# Side chains at the interface of a minibinder and a Nudix hydrolase

The target is a Nudix hydrolase domain-containing protein. Its binding site spans several strands, neighboring loops and helical segments, and mixes charged side chains with nonpolar patches.

Target sequence: MSEIWELLDMNRQKTGILHERGVTVPDGLYHLVVEIWIQKPNGDLLLTQRHPDKPLGLKWECSRGSAVAGEDGVLAAHRELLEEAGIFAPLDDIQFKGYTMHSHYITETYLYESPTNDITFNLQAEEVVDAKWVAPNEIERNLDEVIPDLWHRYCKYIKVG

Starting minibinder, 63 residues: SDELDNDTEKEKVYFLLFYDYFKFRKEGGDFEEFKKIARKKYAKYSEYLPDLFDFLNEVFSYN

Modelled complex:
């Protein structure tokens, strides 16, 4: 079944316009992308590795994906994390931290603070090819290994918030 | 589920600049020197470069 998005306006308000993934998003409209950082009590962050056939293949990122029609950002973040990493984050524990405007999409940045260091993940092979826990300073030292702006969004929304 | 399929030409040029600058910075180069090199390398995208340099500077100011 084709993935269907509900498009947002420049103020992140739902427009009611349904859009099929793979069709160019019209100027002035945006699809919603969510990303969710998972942080352990020890400060480590979860990174997931993109499938080699995707744009920027093999680069690392936090759990991320498009919201589908009928979802708000919190629900989409919950679903993407569960689907990609097998981690259940209760909806009430997912924190909205901010958003970034792009030409045809909006990234909403979320945080889940794990209550324990012994959290486990179970990867979805078709979407994510690996996962690892990293200290934030290791990300900063290896920006060539991650998608562009990942560290900028971490610093802006997670590190200082 | 991959939003990167919808990136514009300007955004794709930005990705190239991001990795170029990170490498140059690791070799001890500064941003003003990088901009001179990038204006030559990406001359066909010259209309994007002022905005992209401003964004690039902001991004690396958090590092």
């Amino acid at each position: 079944m084709s993935e269907i998005w509900e498009l947002l306006d420049m103020n992140r308000q739902k427009t009611g316009i349904l859009h099929e993934r793979g069709v160019t998003v019209p100027d002035g409209l945006y699809h919603l992308v969510v990303e969710i950082w998972i942080q352990k009590p020890n400060g480590d962050l979860l990174l997931t590795q993109r499938h080699p056939d995707k744009p920027l293949g093999l680069k690392w990122e936090c759990s991320r994906g498009s919201a589908v029609a009928g979802e708000d950002g919190v629900l989409a973040a919950h679903r993407e994390l569960l689907e990609e990493a097998g981690i259940f984050a209760p909806l009430d524990d997912i924190q909205f931290k901010g958003y970034t405007m792009h030409s045809h999409y909006i990234t909403e940045t979320y945080l889940y603070e794990s209550p324990t260091n012994d959290i486990t993940f179970n990867l979805q092979a078709e979407e994510v090819v690996d996962a690892k826990w990293v200290a934030p300073n290791e990300i900063e030292r290896n920006l060539d290994e991650v998608i562009p702006d990942l560290w900028h969004r971490y610093c802006k929304y997670i590190k200082v918030g | 589920s991959d939003e990167l399929d919808n990136d514009t030409e300007k955004e794709k040029v930005y990705f190239l600049l991001f990795y170029d600058y990170f490498k140059f910075r690791k070799e001890g180069g500064d941003f003003e020197e990088f901009k001179k090199i990038a204006r030559k390398k990406y001359a066909k995208y010259s209309e994007y470069l002022p905005d992209l340099f401003d964004f690039l500077n902001e991004v690396f100011s958090y590092n």

The binder's N-terminal loop lies among the target's Arg21, Arg50 and Arg64. Its first helix covers the target's Leu143 and Pro148, while its third faces the target's Asp149 and His152.

Each step makes a substitution in the working design, the best one so far. All structures and effects on binding are computed, judged from a predicted interface rather than measured.

1. What does E3K do in the binder's N-terminal loop? It is expected to reduce affinity. Binder Glu3 forms a salt bridge with the target's Arg64 and rests against Val33 and Tyr105. The lysine cannot be placed reliably, but a positive charge beside Arg64 is plausibly repelled.

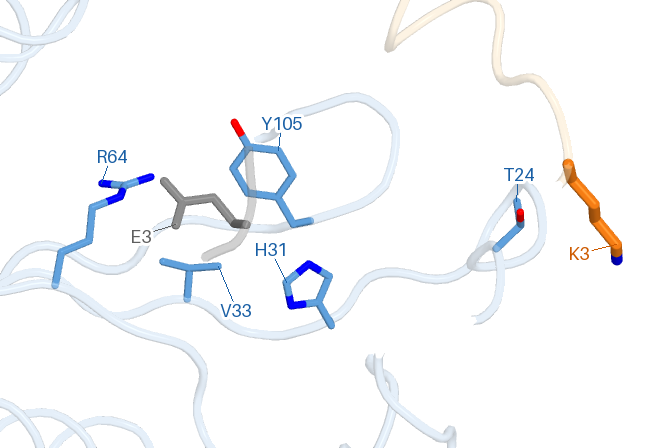
E3K overlaid on the earlier design's pose, with the old side chain gray, the new one orange and target residues, including Val33, Arg64 and Tyr105, blue. These views use one predicted model apiece and draw its polar contacts as dashes; some don't hold up in repeat predictions, and the text doesn't count them.

2. How does E3R fare at the same position? The variant is expected to be a weaker binder, so Glu3 stays. The arginine's placement is uncertain too, leaving repulsion from the target's Arg64 a reasonable guess.

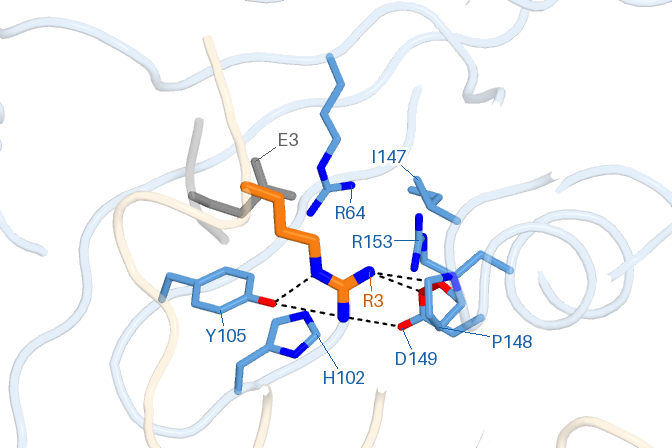
E3R with target residues including Arg64, Tyr105 and Asp149.

3. What happens with F55H, in the third helix? The modelled interface improves greatly, and F55H enters the working design. Phenylalanine merely leans on the target's Asp149, whereas histidine hydrogen-bonds to it. A polar ring probably suits a carboxylate better than a hydrocarbon face does. Binder Ser1 also gains a hydrogen bond to the target's Glu80.

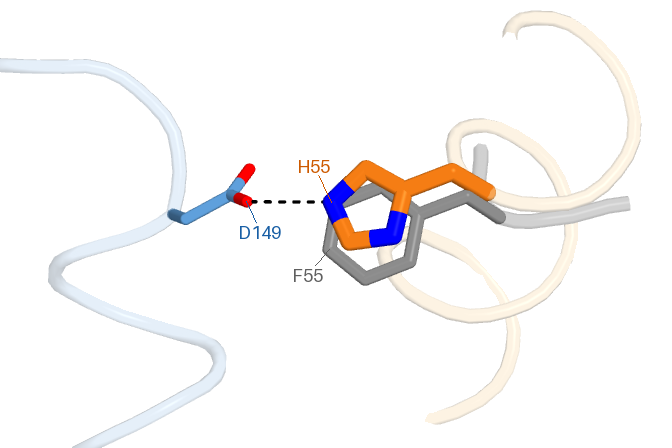
F55H beside the target's Asp149.

4. And V59L, one helical turn along? It is computed to be strongly unfavorable, so valine stays. Both side chains touch the target's His152, but binder Ser1 and Asn63 lose hydrogen bonds to the target's Glu80 and Trp151, while binder Tyr14 gains contact with target Pro148. Leucine's longer reach may shift how the binder sits.

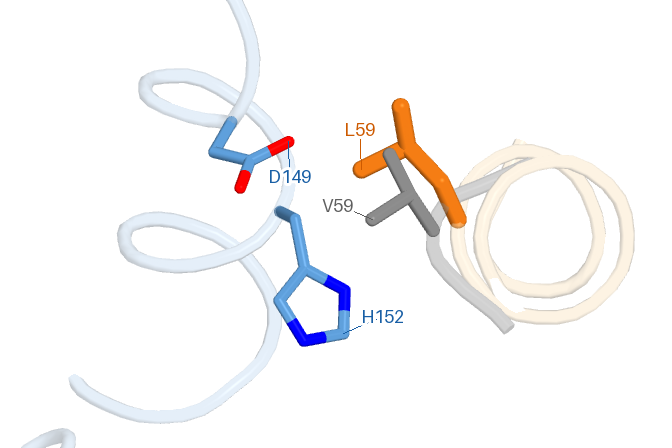
V59L with the target's Asp149 and His152.

5. What about shortening the loop's glutamate with E3D? Predicted affinity is about the same, and Glu3 is retained. Aspartate keeps the salt bridge to the target's Arg64 and the contact with Val33, though not Tyr105. Binder Ser1 lets go of target Glu80 at no apparent cost.

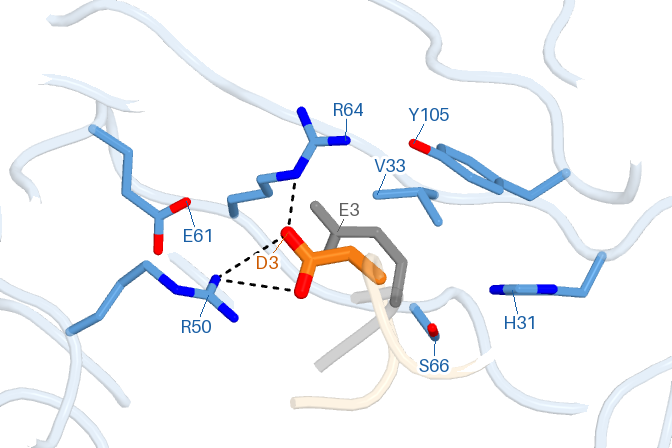
E3D among target residues including Val33, Arg64 and Tyr105.

6. How does the first helix respond to Y19E? The modelled interface deteriorates sharply, and the substitution is dropped. Binder Tyr19 lies against the target's Lys59, Asp144 and Pro148 and hydrogen-bonds to the backbone of Val146. Glutamate offers only a salt bridge to Lys59, apparently a poor trade for the ring's broad fit.

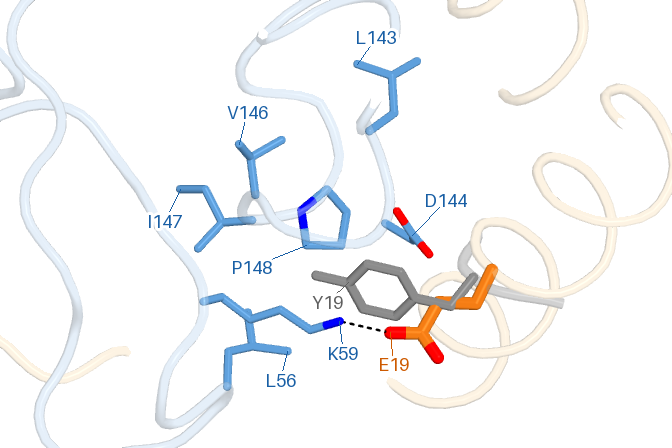
Y19E with target residues including Lys59, Asp144, Val146 and Pro148.

7. What follows from F60D, in the third helix? Affinity is expected to fall, so Phe60 stays. Its ring meets the target's Leu143, while aspartate finds no lasting partner. Contacts also shift elsewhere, with binder Phe22 leaving target Asn142. A charged group probably cannot replace the nonpolar cover over Leu143.

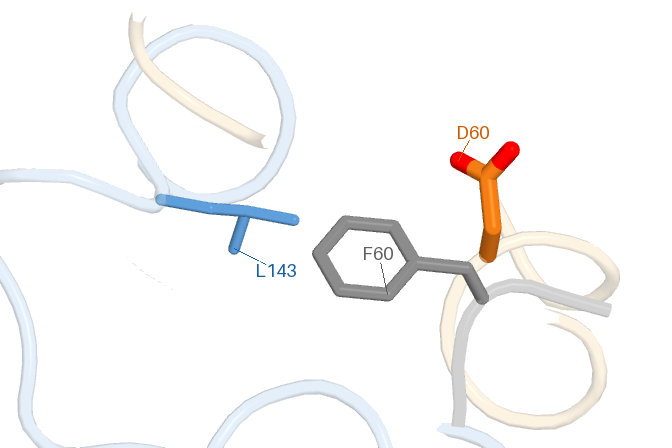
F60D beside the target's Leu143.

8. What does D7P do in the N-terminal loop? It is expected to enhance affinity, and joins F55H in the working design. Aspartate has no consistent target contact, but proline settles against the target's Pro55. Binder Asp5 gains a salt bridge to target Arg50, while binder Ser1 loses its bond to target Glu80. Proline may help both by adding nonpolar contact and by stiffening the loop.

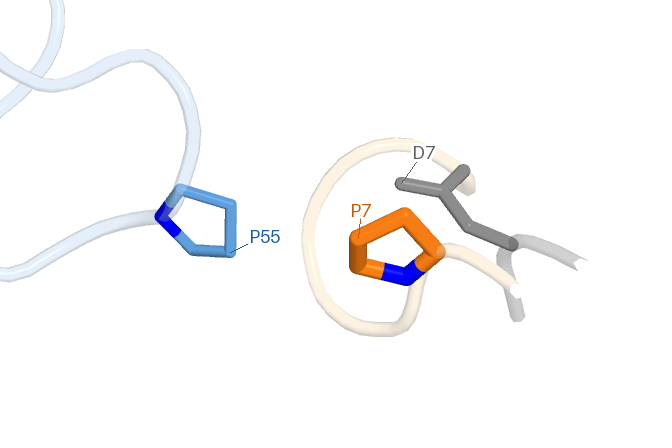
D7P beside the target's Pro55.

9. Does a larger ring, F18W, matter in the first helix? The modelled interface is essentially unchanged in quality, and Phe18 stays. Tryptophan keeps the contacts with the target's Leu143 and Pro148 and adds a hydrogen bond to Asp149. Binder Phe22 and Phe60, however, lose touch with target Asn142 and Leu143 respectively, which may cancel the gain.

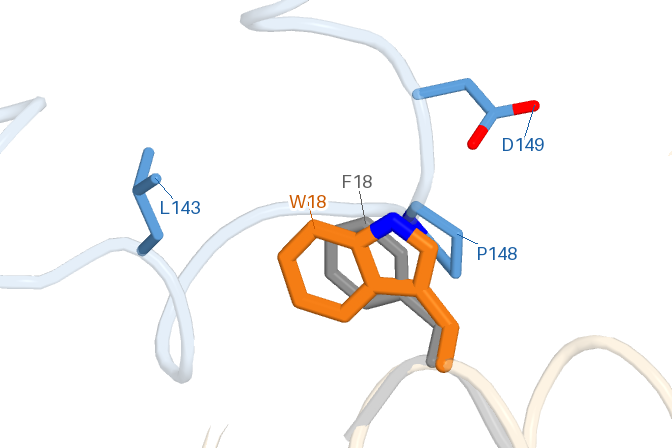
F18W with the target's Leu143, Pro148 and Asp149.

10. How about K26R, farther along that helix? It is computed to be neutral and is not carried forward. Lysine only grazes the target's Arg141, whereas arginine forms a salt bridge with Asp144. Such a pair may be worth little at the edge of an interface, where water competes for both charges.

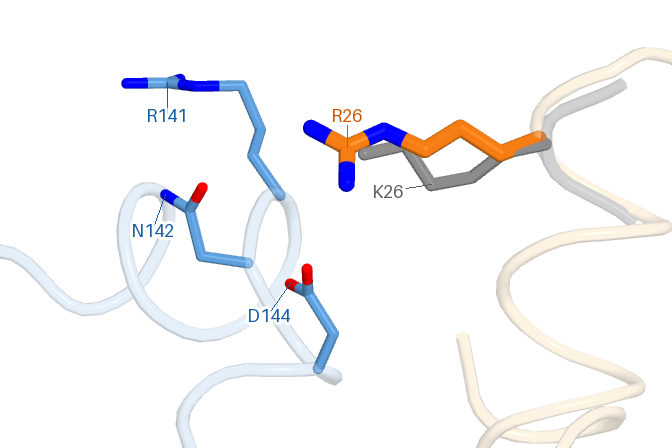
K26R with the target's Arg141, Asn142 and Asp144.

11. What does S1Q change at the binder's tip? Expected affinity holds level, and serine remains. Both residues hydrogen-bond backbone to backbone with the target's Ser66, though glutamine loses a backbone bond to Glu127. With the main chain making these contacts, the side chain probably matters little.

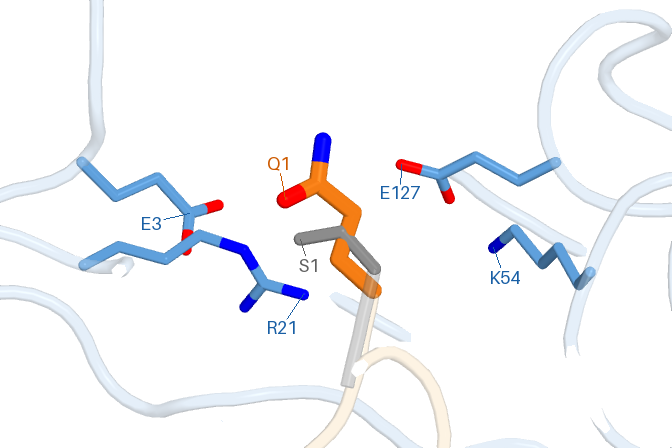
S1Q with the target's Glu3, Arg21, Lys54 and Glu127.

12. What if binder position 3 turns nonpolar, with E3I? The variant is expected to bind about as well, and Glu3 stays. Isoleucine gives up the salt bridge to the target's Arg64 but nestles against His31, Val33 and Tyr105. Nonpolar contact seems able to replace the charge pair, suggesting that lysine and arginine suffer from their positive charge.

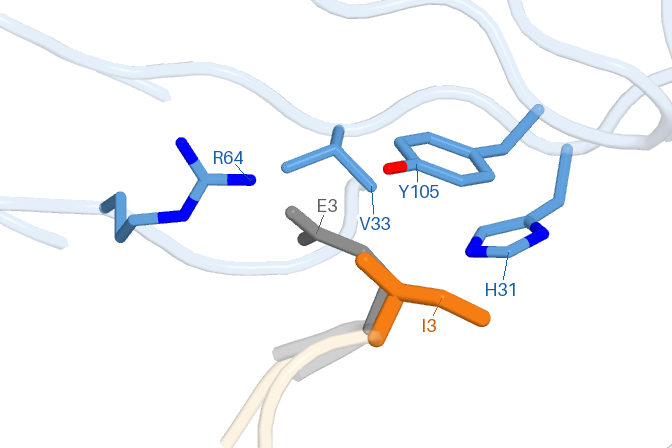
E3I with the target's His31, Val33, Arg64 and Tyr105.

13. How does V59R fare in the third helix? It is expected to give a much weaker binder and is set aside. Arginine keeps valine's contact with the target's His152 and adds a salt bridge to Asp149. Far away, binder Ser1 loses its backbone bond to target Ser66, and binder Asp2 its packing against target Arg64. As with leucine, a longer side chain may disturb the overall fit.

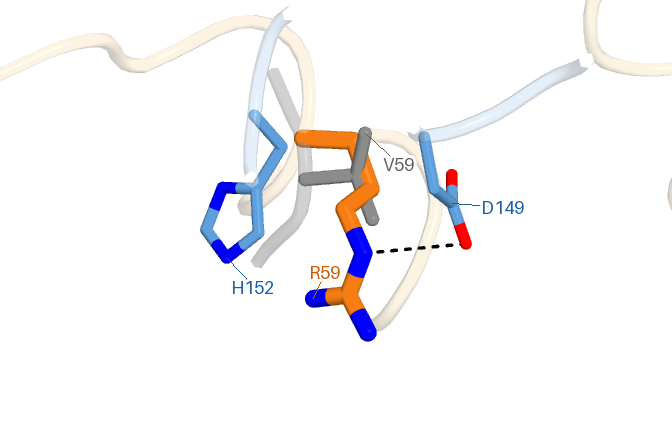
V59R with the target's Asp149 and His152.

14. What does a positive charge do in the first helix, with Y19K? It is computed to be highly unfavorable, so Tyr19 stays. Lysine holds none of tyrosine's contacts with the target's Lys59, Asp144, Val146 and Pro148. Since either charge fares badly here, losing the ring and its hydroxyl is the likely cause.

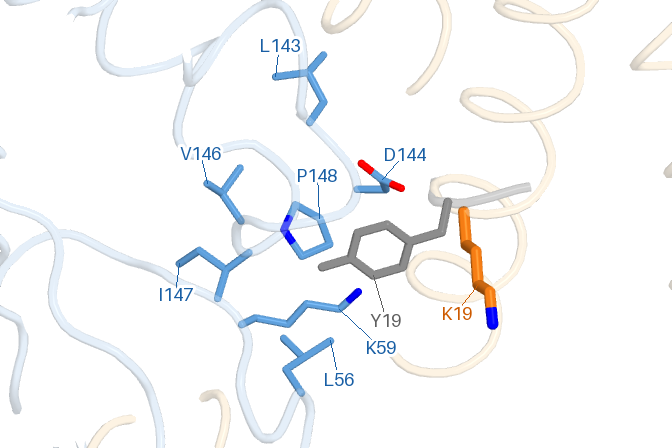
Y19K with target residues including Lys59, Asp144, Val146 and Pro148.

15. Does removing a hydroxyl with Y62F matter near the C-terminus? Predicted affinity hardly moves, and tyrosine is kept. Both rings lie against the target's His152 and Cys155, and phenylalanine also reaches Lys156. The hydroxyl appears dispensable.

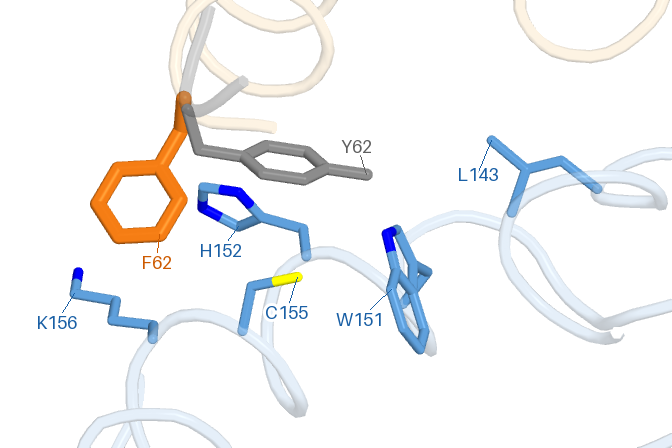
Y62F with target residues including His152, Cys155 and Lys156.

16. What comes of D2L, back in the N-terminal loop? The computed effect is neutral, so Asp2 remains. Aspartate forms a salt bridge with the target's Arg64 but also sits near the like-charged Glu61. Leucine instead meets target Trp5 and Arg21, and binder Ser1 loses its bond to target Ser66. Gains and losses may simply balance.

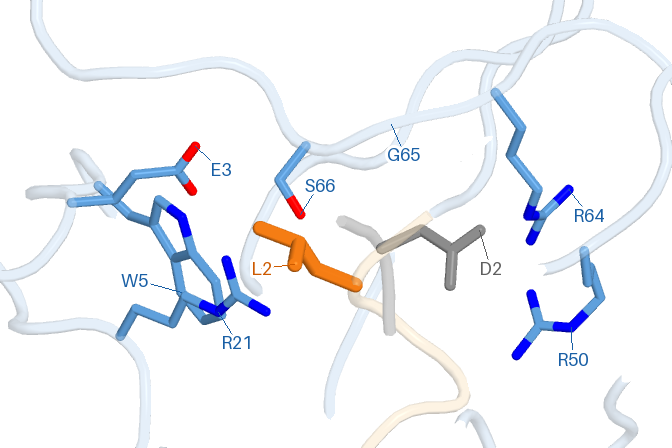
D2L with target residues including Trp5, Arg21 and Arg64.

17. How does V59I compare in the third helix? The modelled interface neither improves nor deteriorates, and valine stays. Isoleucine keeps the contact with the target's His152 and also touches Asp149. Unlike leucine and arginine, it shares valine's branch next to the backbone. That shape may be what fits, although the contacts alone do not explain the difference.

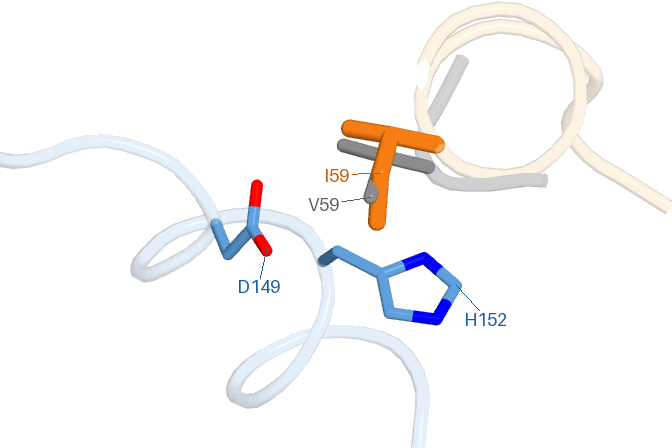
V59I with the target's Asp149 and His152.

The best design overall carries F55H+D7P. Its interface is predicted with confidence, and it is expected to be a much stronger binder than the start.

Final sequence: SDELDNPTEKEKVYFLLFYDYFKFRKEGGDFEEFKKIARKKYAKYSEYLPDLFDHLNEVFSYN

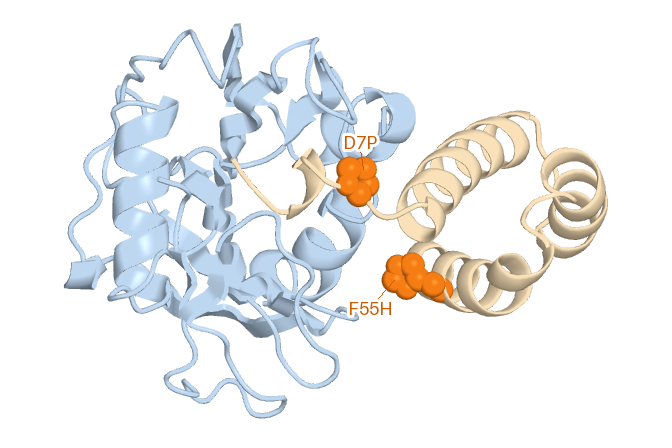
The whole final complex, with the target pale blue, the binder pale orange and the side chains of F55H+D7P as orange spheres.

What does this target want from a binder? The predictions favor an aromatic face over the target's Leu143 and Pro148. Binder Tyr19 is central, supplying both a ring and a hydrogen bond to the target backbone, with Phe15, Phe18, Phe22 and Phe60 alongside. They also favor histidine at binder position 55 to hydrogen-bond with target Asp149, proline at 7 against target Pro55, and valine or isoleucine at 59 against target His152. Binder position 3 accepts an acid or isoleucine, while positions 1, 2, 18, 26 and 62 tolerate the substitutions tried.

The predictions disfavor a positive charge at binder position 3, either charge at 19, leucine or arginine at 59, and aspartate at 60. New salt bridges at 19, 26 and 59 bring no predicted gain, so shape and fit appear to deserve attention before extra charge pairs.